Engineer: A leucine on one of the target's helices sits among hydrophobic side chains from both chains of our antibody Fv. The target is a DUF1659 domain-containing protein from Ligilactobacillus: MNHEMWEKTSIVVQSTKEDGTERKRNFNNIAQETTDEQLVNFGNLVAQLTGEDTDQLLVKVTTAMN

The starting antibody is: VH: QVQLVQSGAEVKKPGASVKVSCKASGYTFTSYLINWVRQATGQGLEWMGWILPRNGNTGYAQKFQGRVTMTRNTSISTAYMELSSLRSEDTAVYYCARDDPYSDSFPPAYWGQGTTVTVSS VL: QSVLTQPPSVSAAPGQKVTISCSGSSSKIGGPGVSWYQQLPGTAPKLLIYDDDERLSGIPDRFSGSKSGTSATLGITGLQTGDEADYYCGTYSFFPGFSIVFGGGTKLTVL

The predicted pose of the binder on its target:
Amino acid sequence: MNHEMWEKTSIVVQSTKEDGTERKRNFNNIAQETTDEQLVNFGNLVAQLTGEDTDQLLVKVTTAMN
Amino acid sequence: QVQLVQSGAEVKKPGASVKVSCKASGYTFTSYLINWVRQATGQGLEWMGWILPRNGNTGYAQKFQGRVTMTRNTSISTAYMELSSLRSEDTAVYYCARDDPYSDSFPPAYWGQGTTVTVSS
Amino acid sequence: QSVLTQPPSVSAAPGQKVTISCSGSSSKIGGPGVSWYQQLPGTAPKLLIYDDDERLSGIPDRFSGSKSGTSATLGITGLQTGDEADYYCGTYSFFPGFSIVFGGGTKLTVL
């Protein structure tokens, strides 16, 4: 039987600086049970804190297979 | 270099309001988050909220929601924190602090000298 | 709700090494990037370490940070009498909104 073991979740928030260049911010140690609503709220909050609209939010999940 | 210079000490009666100023120099004021943190005598640090000077966006700690207002005047590079309905437990040193541009976690990196607010009858 | 726990005091002799711990629960979103602050008597806090182990520019390398699980450690080697201060850990949370949480502080005495 396949047994998946969650190890970590990270989020990358992509935005555009005033000069038009890309910015990426990495947020590690995200809880396993983060909902889609929480992710949308997170992206909006980062936009509020930085004044840079969130262009893309990338969720990285690492799981071990036993 | 980065400097945050705060307004002078204040003595207030319960029920009054206080407005602390924080004048920034040595960097582009509109580009960096400003946090407000207070510290009662002999106590630890208590975060109050943030403001982004570029657009005036704010977020407040739940404890202060409804009593605190953070504003700024970008033409003079100054942030403000106003606390209303003062109580004796609001006696503290109030700090402004700018975040560090090399961190994605927005740590309060550069601190003002602090403003002592004393609330007494 | 999560309180960052620090020992109330630590002490060591000049030239020695000391460590200061900071423990608490994991953040649900935004992960706990741990910061460390020095507050010399009568002065504002000063950021030493951010993102667990990154030194702010101008901070000597005898200050170091590390993190394992829900515990973080500030290490200070080559202790000087000028290191006598209060030390705070701090972390951030994005849920329910952005906030910063500080530990209760640790008084370092250099004997």

Analyst: That is target Leu49. Numbering runs sequentially along each chain, and antibody residues are marked heavy or light. All structures and outcomes here are computed predictions, not laboratory measurements.

Engineer: The best design so far is our reference, beginning with this one. What does light Gly31Ser/Ser93Asp do?

Analyst: It is predicted to be harmless but no help, so the reference stays. Light 31 goes from grazing target Asn28, Asn29 and Ile30 to grazing only Asn29, and light 93 has no steady contact either way. Hydrogen bonds from heavy Asn57 and light Lys28 disappear without evident cost.

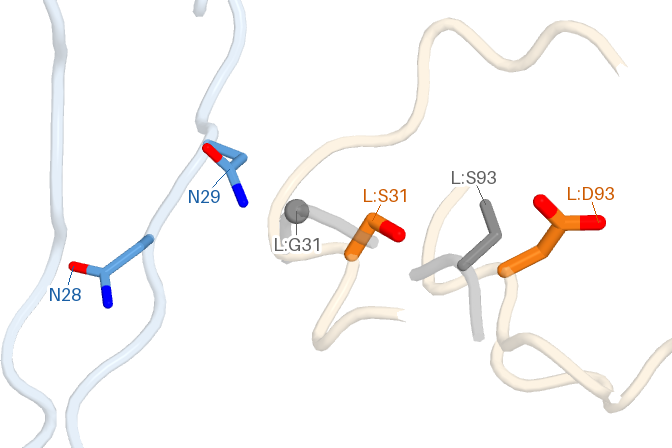
Light Gly31Ser/Ser93Asp near target Asn28 and Asn29, with old side chains gray, new ones orange and target residues blue. Only one of the repeated predictions is pictured each time, with dashes for its possible hydrogen bonds; the text goes by what most predictions agree on, which may be fewer bonds.

Engineer: And heavy Asp100Asn/Pro101Glu with light Gly31Ser/Leu56Pro?

Analyst: A predicted gain, and all four mutations enter the reference. Only light 31 touches the target, faintly, while light Lys28 loses its backbone bond to target Ala31 and light Ile29 leaves target Phe42. The contacts don't explain the improvement.

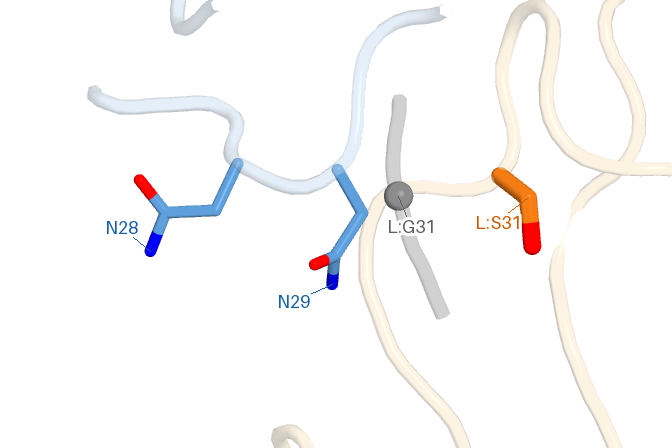
Light Gly31Ser beside target Asn28 and Asn29.

Engineer: What about light Phe98Met?

Analyst: The modelled interaction gets weaker. Either side chain rests against target Leu45 and Leu49, though light Ile29 now loses target Gln38. A rigid ring may cover those helical leucines better than flexible methionine. Phenylalanine stays.

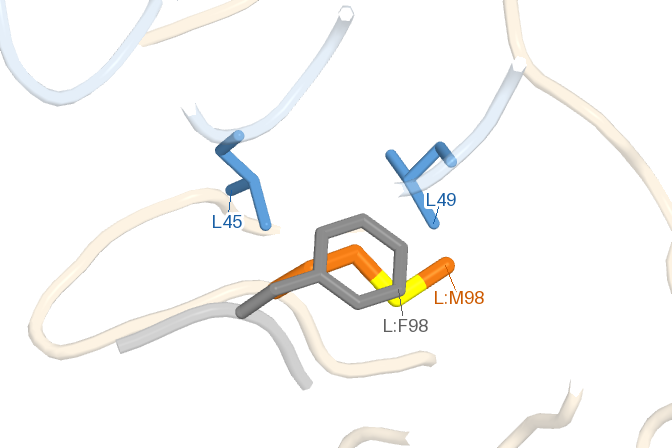
Light Phe98Met with target Leu45 and Leu49.

Engineer: How does heavy Leu33Tyr/Phe106Thr with light Ser31Ala/Phe95Arg fare?

Analyst: It brings a large predicted loss and is dropped. In the reference, heavy Leu33 meets target Leu49 and heavy Phe106 covers target Leu49 and Thr50, while both light positions make only glancing contact. The variant cannot be placed reliably. Disrupted hydrophobic packing is plausible, but no single mutation can be blamed.

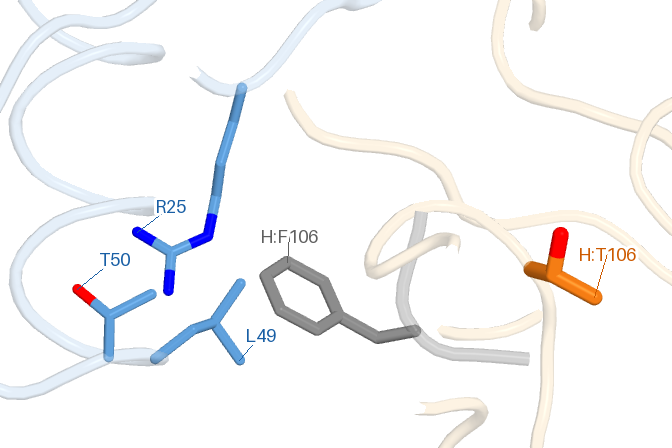
Heavy Phe106Thr overlaid on the reference pose, near target Arg25, Leu49 and Thr50.

Engineer: What comes of light Gly30Phe/Ser93Asp?

Analyst: The modelled interaction gets stronger, making this the reference. Light Phe30 in CDR-L1 brushes target Asn29, where glycine had no steady contact, and light 93 still has none. Heavy Phe106 also reaches target Phe27, so the benefit may be indirect.

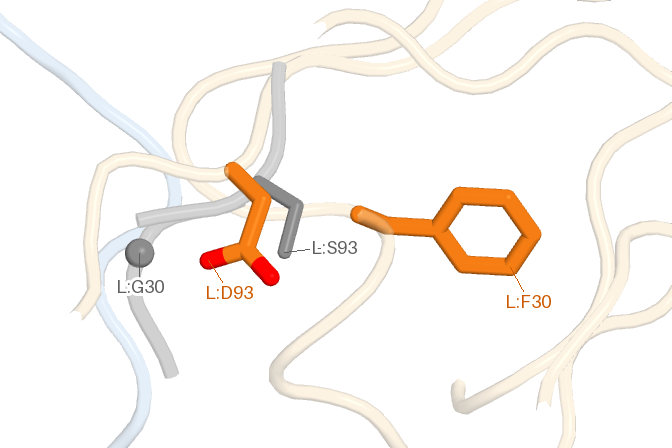
Light Gly30Phe/Ser93Asp, with the old antibody overlaid on the new pose.

Engineer: And heavy Leu33Asp/Leu52Val?

Analyst: That pair is predicted to be very harmful and is not kept. The original leucines lie against target Leu49 and Thr50 respectively, and no dependable binding position emerges without them. Burying a charge and shortening a packing side chain could both contribute.

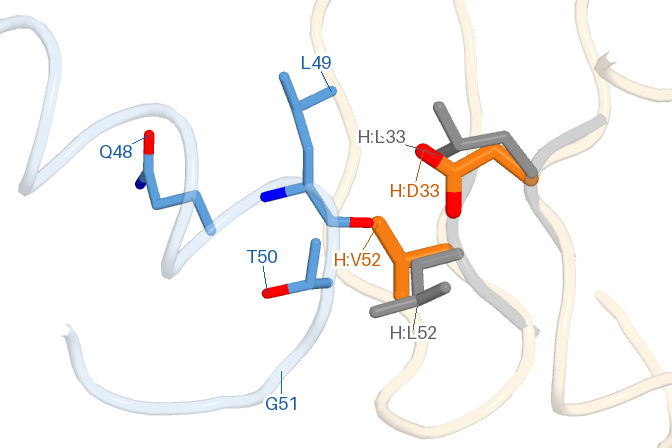
Heavy Leu33Asp/Leu52Val overlaid on the reference pose, near target Gln48 through Gly51.

Engineer: What does heavy Asp99Glu with light Pro32Gly give?

Analyst: A predicted gain, and both carry forward. Light 32 gives up its packing against target Phe27, and heavy 99 has no steady contact before or after. Elsewhere, heavy Asp104 gains a salt bridge to target Arg23, and light Lys67, in the framework, hydrogen-bonds to target Asn29. Perhaps the loops settle differently, though neither mutation is isolated.

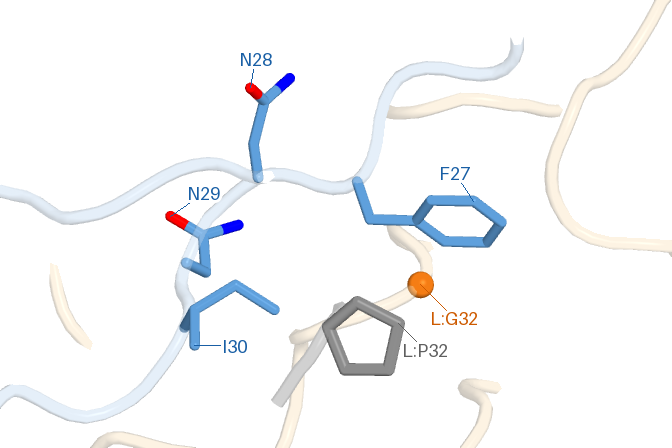
Light Pro32Gly beside target Phe27 through Ile30.

Engineer: What about heavy Leu33Asp alone?

Analyst: The predicted loss is large, so leucine stays. This CDR-H1 position packs against target Leu49 in the reference, and changing it alone leaves the complex uncertain. A carboxylate would probably have to shed water there with no polar partner in return.

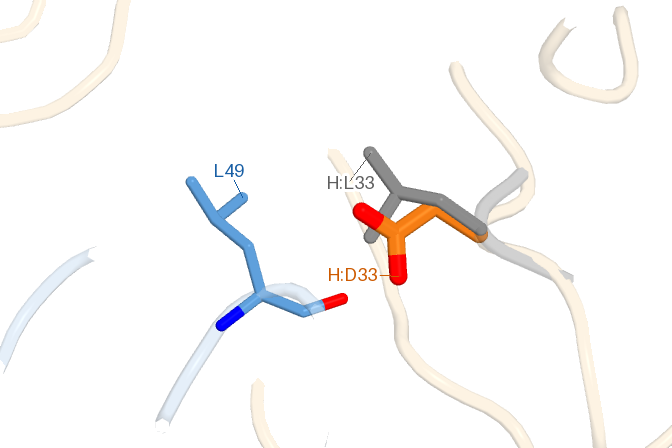
Heavy Leu33Asp overlaid on the reference pose, beside target Leu49.

Engineer: And heavy Leu52Thr with light Phe95Ile?

Analyst: The modelled interaction weakens, and the reference stands. Heavy Thr52 keeps the contact with target Thr50, adds Leu49, and hydrogen-bonds to the backbone of target Gln48 and Leu49. But light Phe95 by now spans target Thr34, Gln38 and Phe42, whereas isoleucine reaches only Gln38. Heavy Asn57's hydrogen bond and heavy Asp104's salt bridge also go. The new bonds apparently cannot repay those losses.

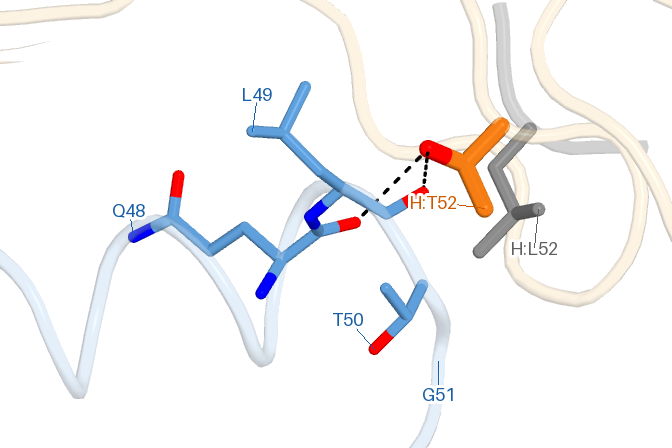
Heavy Leu52Thr with target Gln48 through Gly51.

Engineer: How about heavy Leu52Val/Ser103Leu?

Analyst: It is predicted to be very harmful and is set aside. Heavy 52 still meets target Thr50, while heavy 103 goes from skimming target Arg23 to skimming Lys24 through Asn26. The antibody shifts, gaining salt bridges to target Glu52 and Arg25 but losing hydrogen bonds to the backbone of target Gln48 and Thr50. Extra charge pairs seem a poor substitute for the original fit.

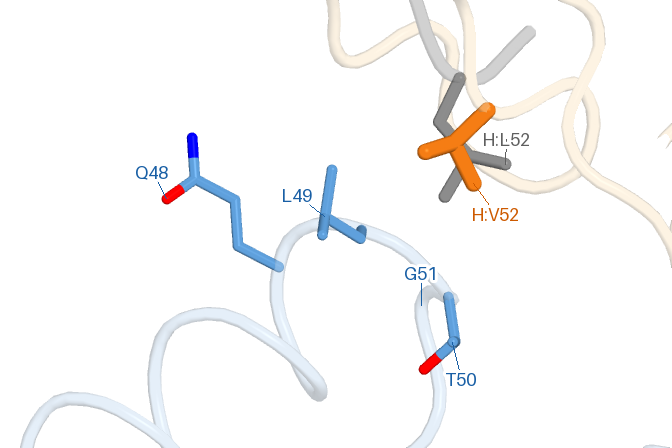
Heavy Leu52Val with target Gln48 through Gly51.

Engineer: What happens with heavy Asn57Leu?

Analyst: The modelled interaction gets much weaker, so asparagine stays. It hydrogen-bonds to the backbone of target Gln48, which leucine's side chain cannot do; leucine merely grazes that residue. Despite new hydrogen bonds elsewhere, heavy Leu33, Trp50 and Leu52 lose packing on target Leu49, Gln48 and Thr50 respectively. This suggests that the asparagine holds its neighbors against the helix.

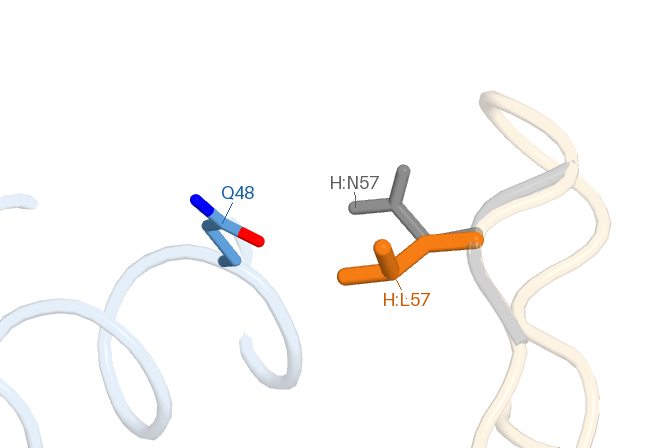
Heavy Asn57Leu near target Gln48, with the old antibody overlaid on the new pose.

Engineer: And heavy Phe106Arg with light Phe98Glu?

Analyst: A large predicted loss, and neither is kept. Together the original rings cover target Leu45, Leu49 and Thr50, while the variant finds no trustworthy placement. Charged side chains probably suit this mostly nonpolar patch poorly.

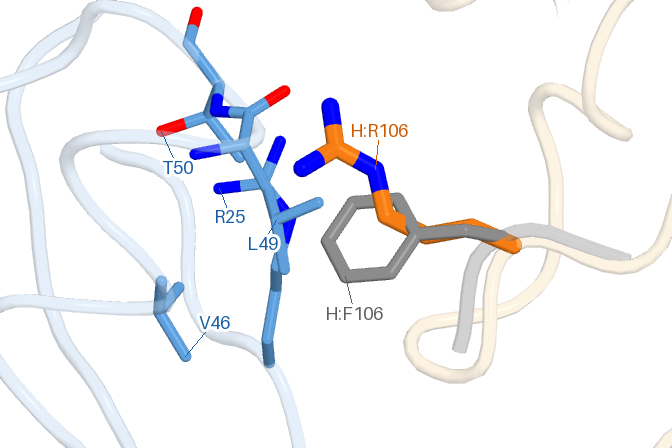
Heavy Phe106Arg overlaid on the reference pose, near target Arg25, Val46, Leu49 and Thr50.

Engineer: What of heavy Leu52Ile/Asp104Arg with light Phe30Thr/Phe94Tyr?

Analyst: The modelled interaction is far weaker, leaving the reference unchanged. Heavy Asp104 ordinarily pairs with target Arg23, lies against Arg25 and bonds to the Asn26 backbone, so arginine might be repelled. Light Tyr94 would bring a hydroxyl toward target Phe27, Phe42 and Leu45. With four mutations and no reliable structure, the cause stays open.

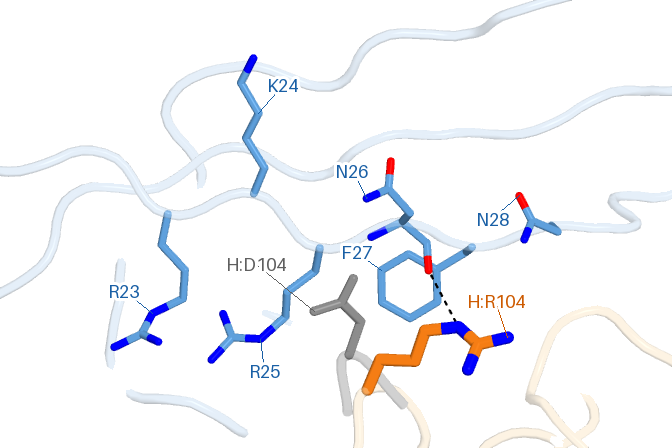
Heavy Asp104Arg beside target Arg23 through Asn28.

Engineer: What does light Tyr92Met do?

Analyst: It is predicted to be helpful and joins the reference. Neither residue touches the target steadily, but heavy Leu52 and light Phe94 both gain packing against target Leu49. Methionine may let CDR-L3 sit more snugly.

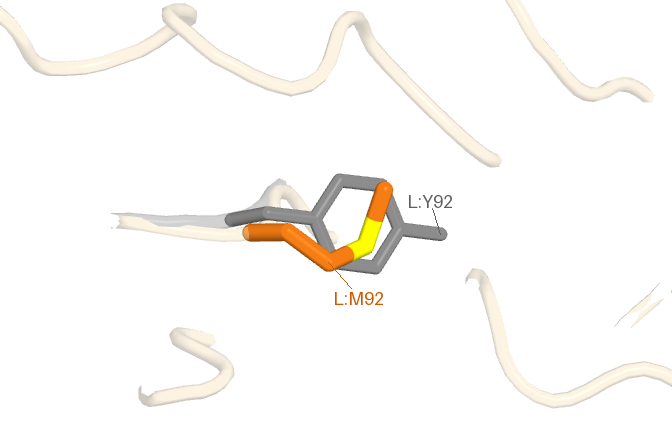
Light Tyr92Met in close-up.

Engineer: And light Phe30Met/Phe98Trp?

Analyst: A predicted loss, so both phenylalanines stay. Light 30 trades its backbone hydrogen bond to target Asn29 for a faint touch. Light Trp98 still covers target Leu45 and Leu49, but heavy Leu52 and light Phe94 lose that Leu49, and heavy Asp104 loses its salt bridge. The larger ring may crowd its neighbors, though either mutation could be responsible.

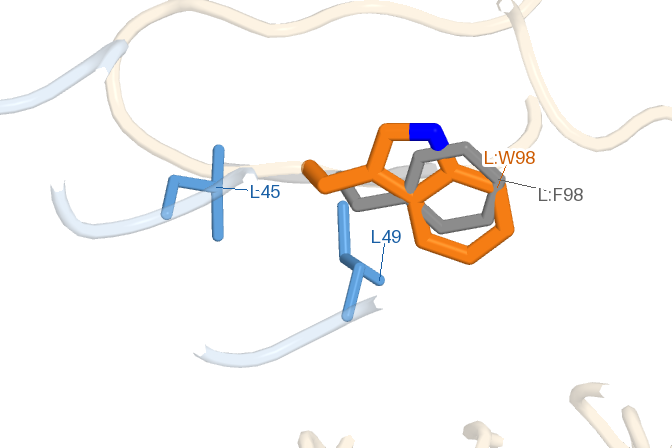
Light Phe98Trp with target Leu45 and Leu49.

Engineer: How does heavy Asn100Asp with light Phe30Gly/Gly32Phe/Met92Phe compare?

Analyst: It is predicted to be very harmful. Light Phe32 gains packing against target Phe27 and Phe42, while heavy 100 and light 92 still lack steady contacts. Hydrogen bonds from light 30 and light Lys67 to target Asn29 vanish, although light Ser31 forms one. Heavy Asn57 loses its bond too, and heavy Leu52 leaves target Leu49. The added packing seemingly cannot offset this.

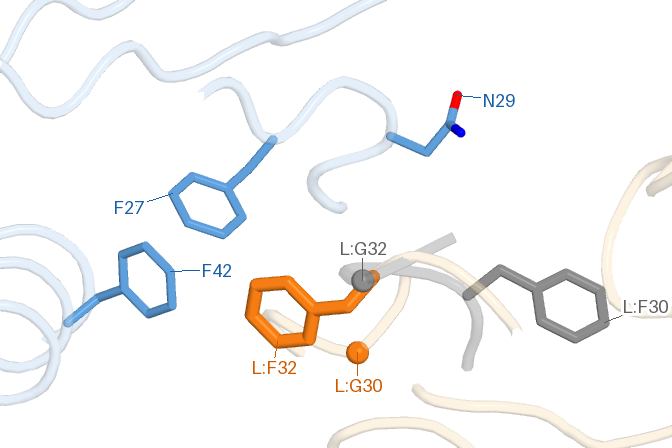
Light Phe30Gly/Gly32Phe near target Phe27, Asn29 and Phe42.

Engineer: Which design is best overall?

Analyst: The reference that gains light Tyr92Met, a large predicted gain over the start. It carries heavy Asp99Glu/Asp100Asn/Pro101Glu and light Gly30Phe/Gly31Ser/Pro32Gly/Leu56Pro/Tyr92Met/Ser93Asp, and its interface is confidently modelled: VH: QVQLVQSGAEVKKPGASVKVSCKASGYTFTSYLINWVRQATGQGLEWMGWILPRNGNTGYAQKFQGRVTMTRNTSISTAYMELSSLRSEDTAVYYCARENEYSDSFPPAYWGQGTTVTVSS VL: QSVLTQPPSVSAAPGQKVTISCSGSSSKIFSGGVSWYQQLPGTAPKLLIYDDDERPSGIPDRFSGSKSGTSATLGITGLQTGDEADYYCGTMDFFPGFSIVFGGGTKLTVL

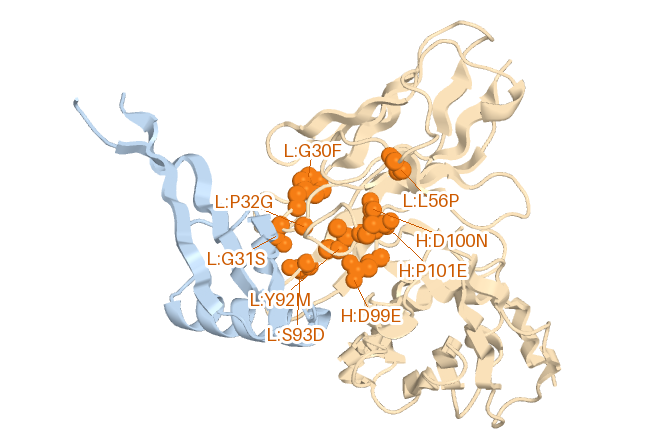
The final complex, with the target pale blue, the antibody pale orange and side chains that differ from the start as orange spheres.

Engineer: So what does this target want from a binder?

Analyst: The predictions favor hydrophobic cover around target Leu49, from heavy Leu33, Trp50, Leu52 and Phe106 and light Phe94 and Phe98, with light Phe95 extending it to target Phe42. Around that core they favor polar partners: heavy Asn57 for the target Gln48 backbone, acidic heavy Asp104 for target Arg23, basic heavy Arg54 for target Glu18, and light Lys67 and the light Phe30 backbone for target Asn29.

They disfavor charge in the core, leucine at heavy 57 and methionine at light 98. The predicted gains come from mutations at the edge of the interface or away from it, with the core side chains preserved.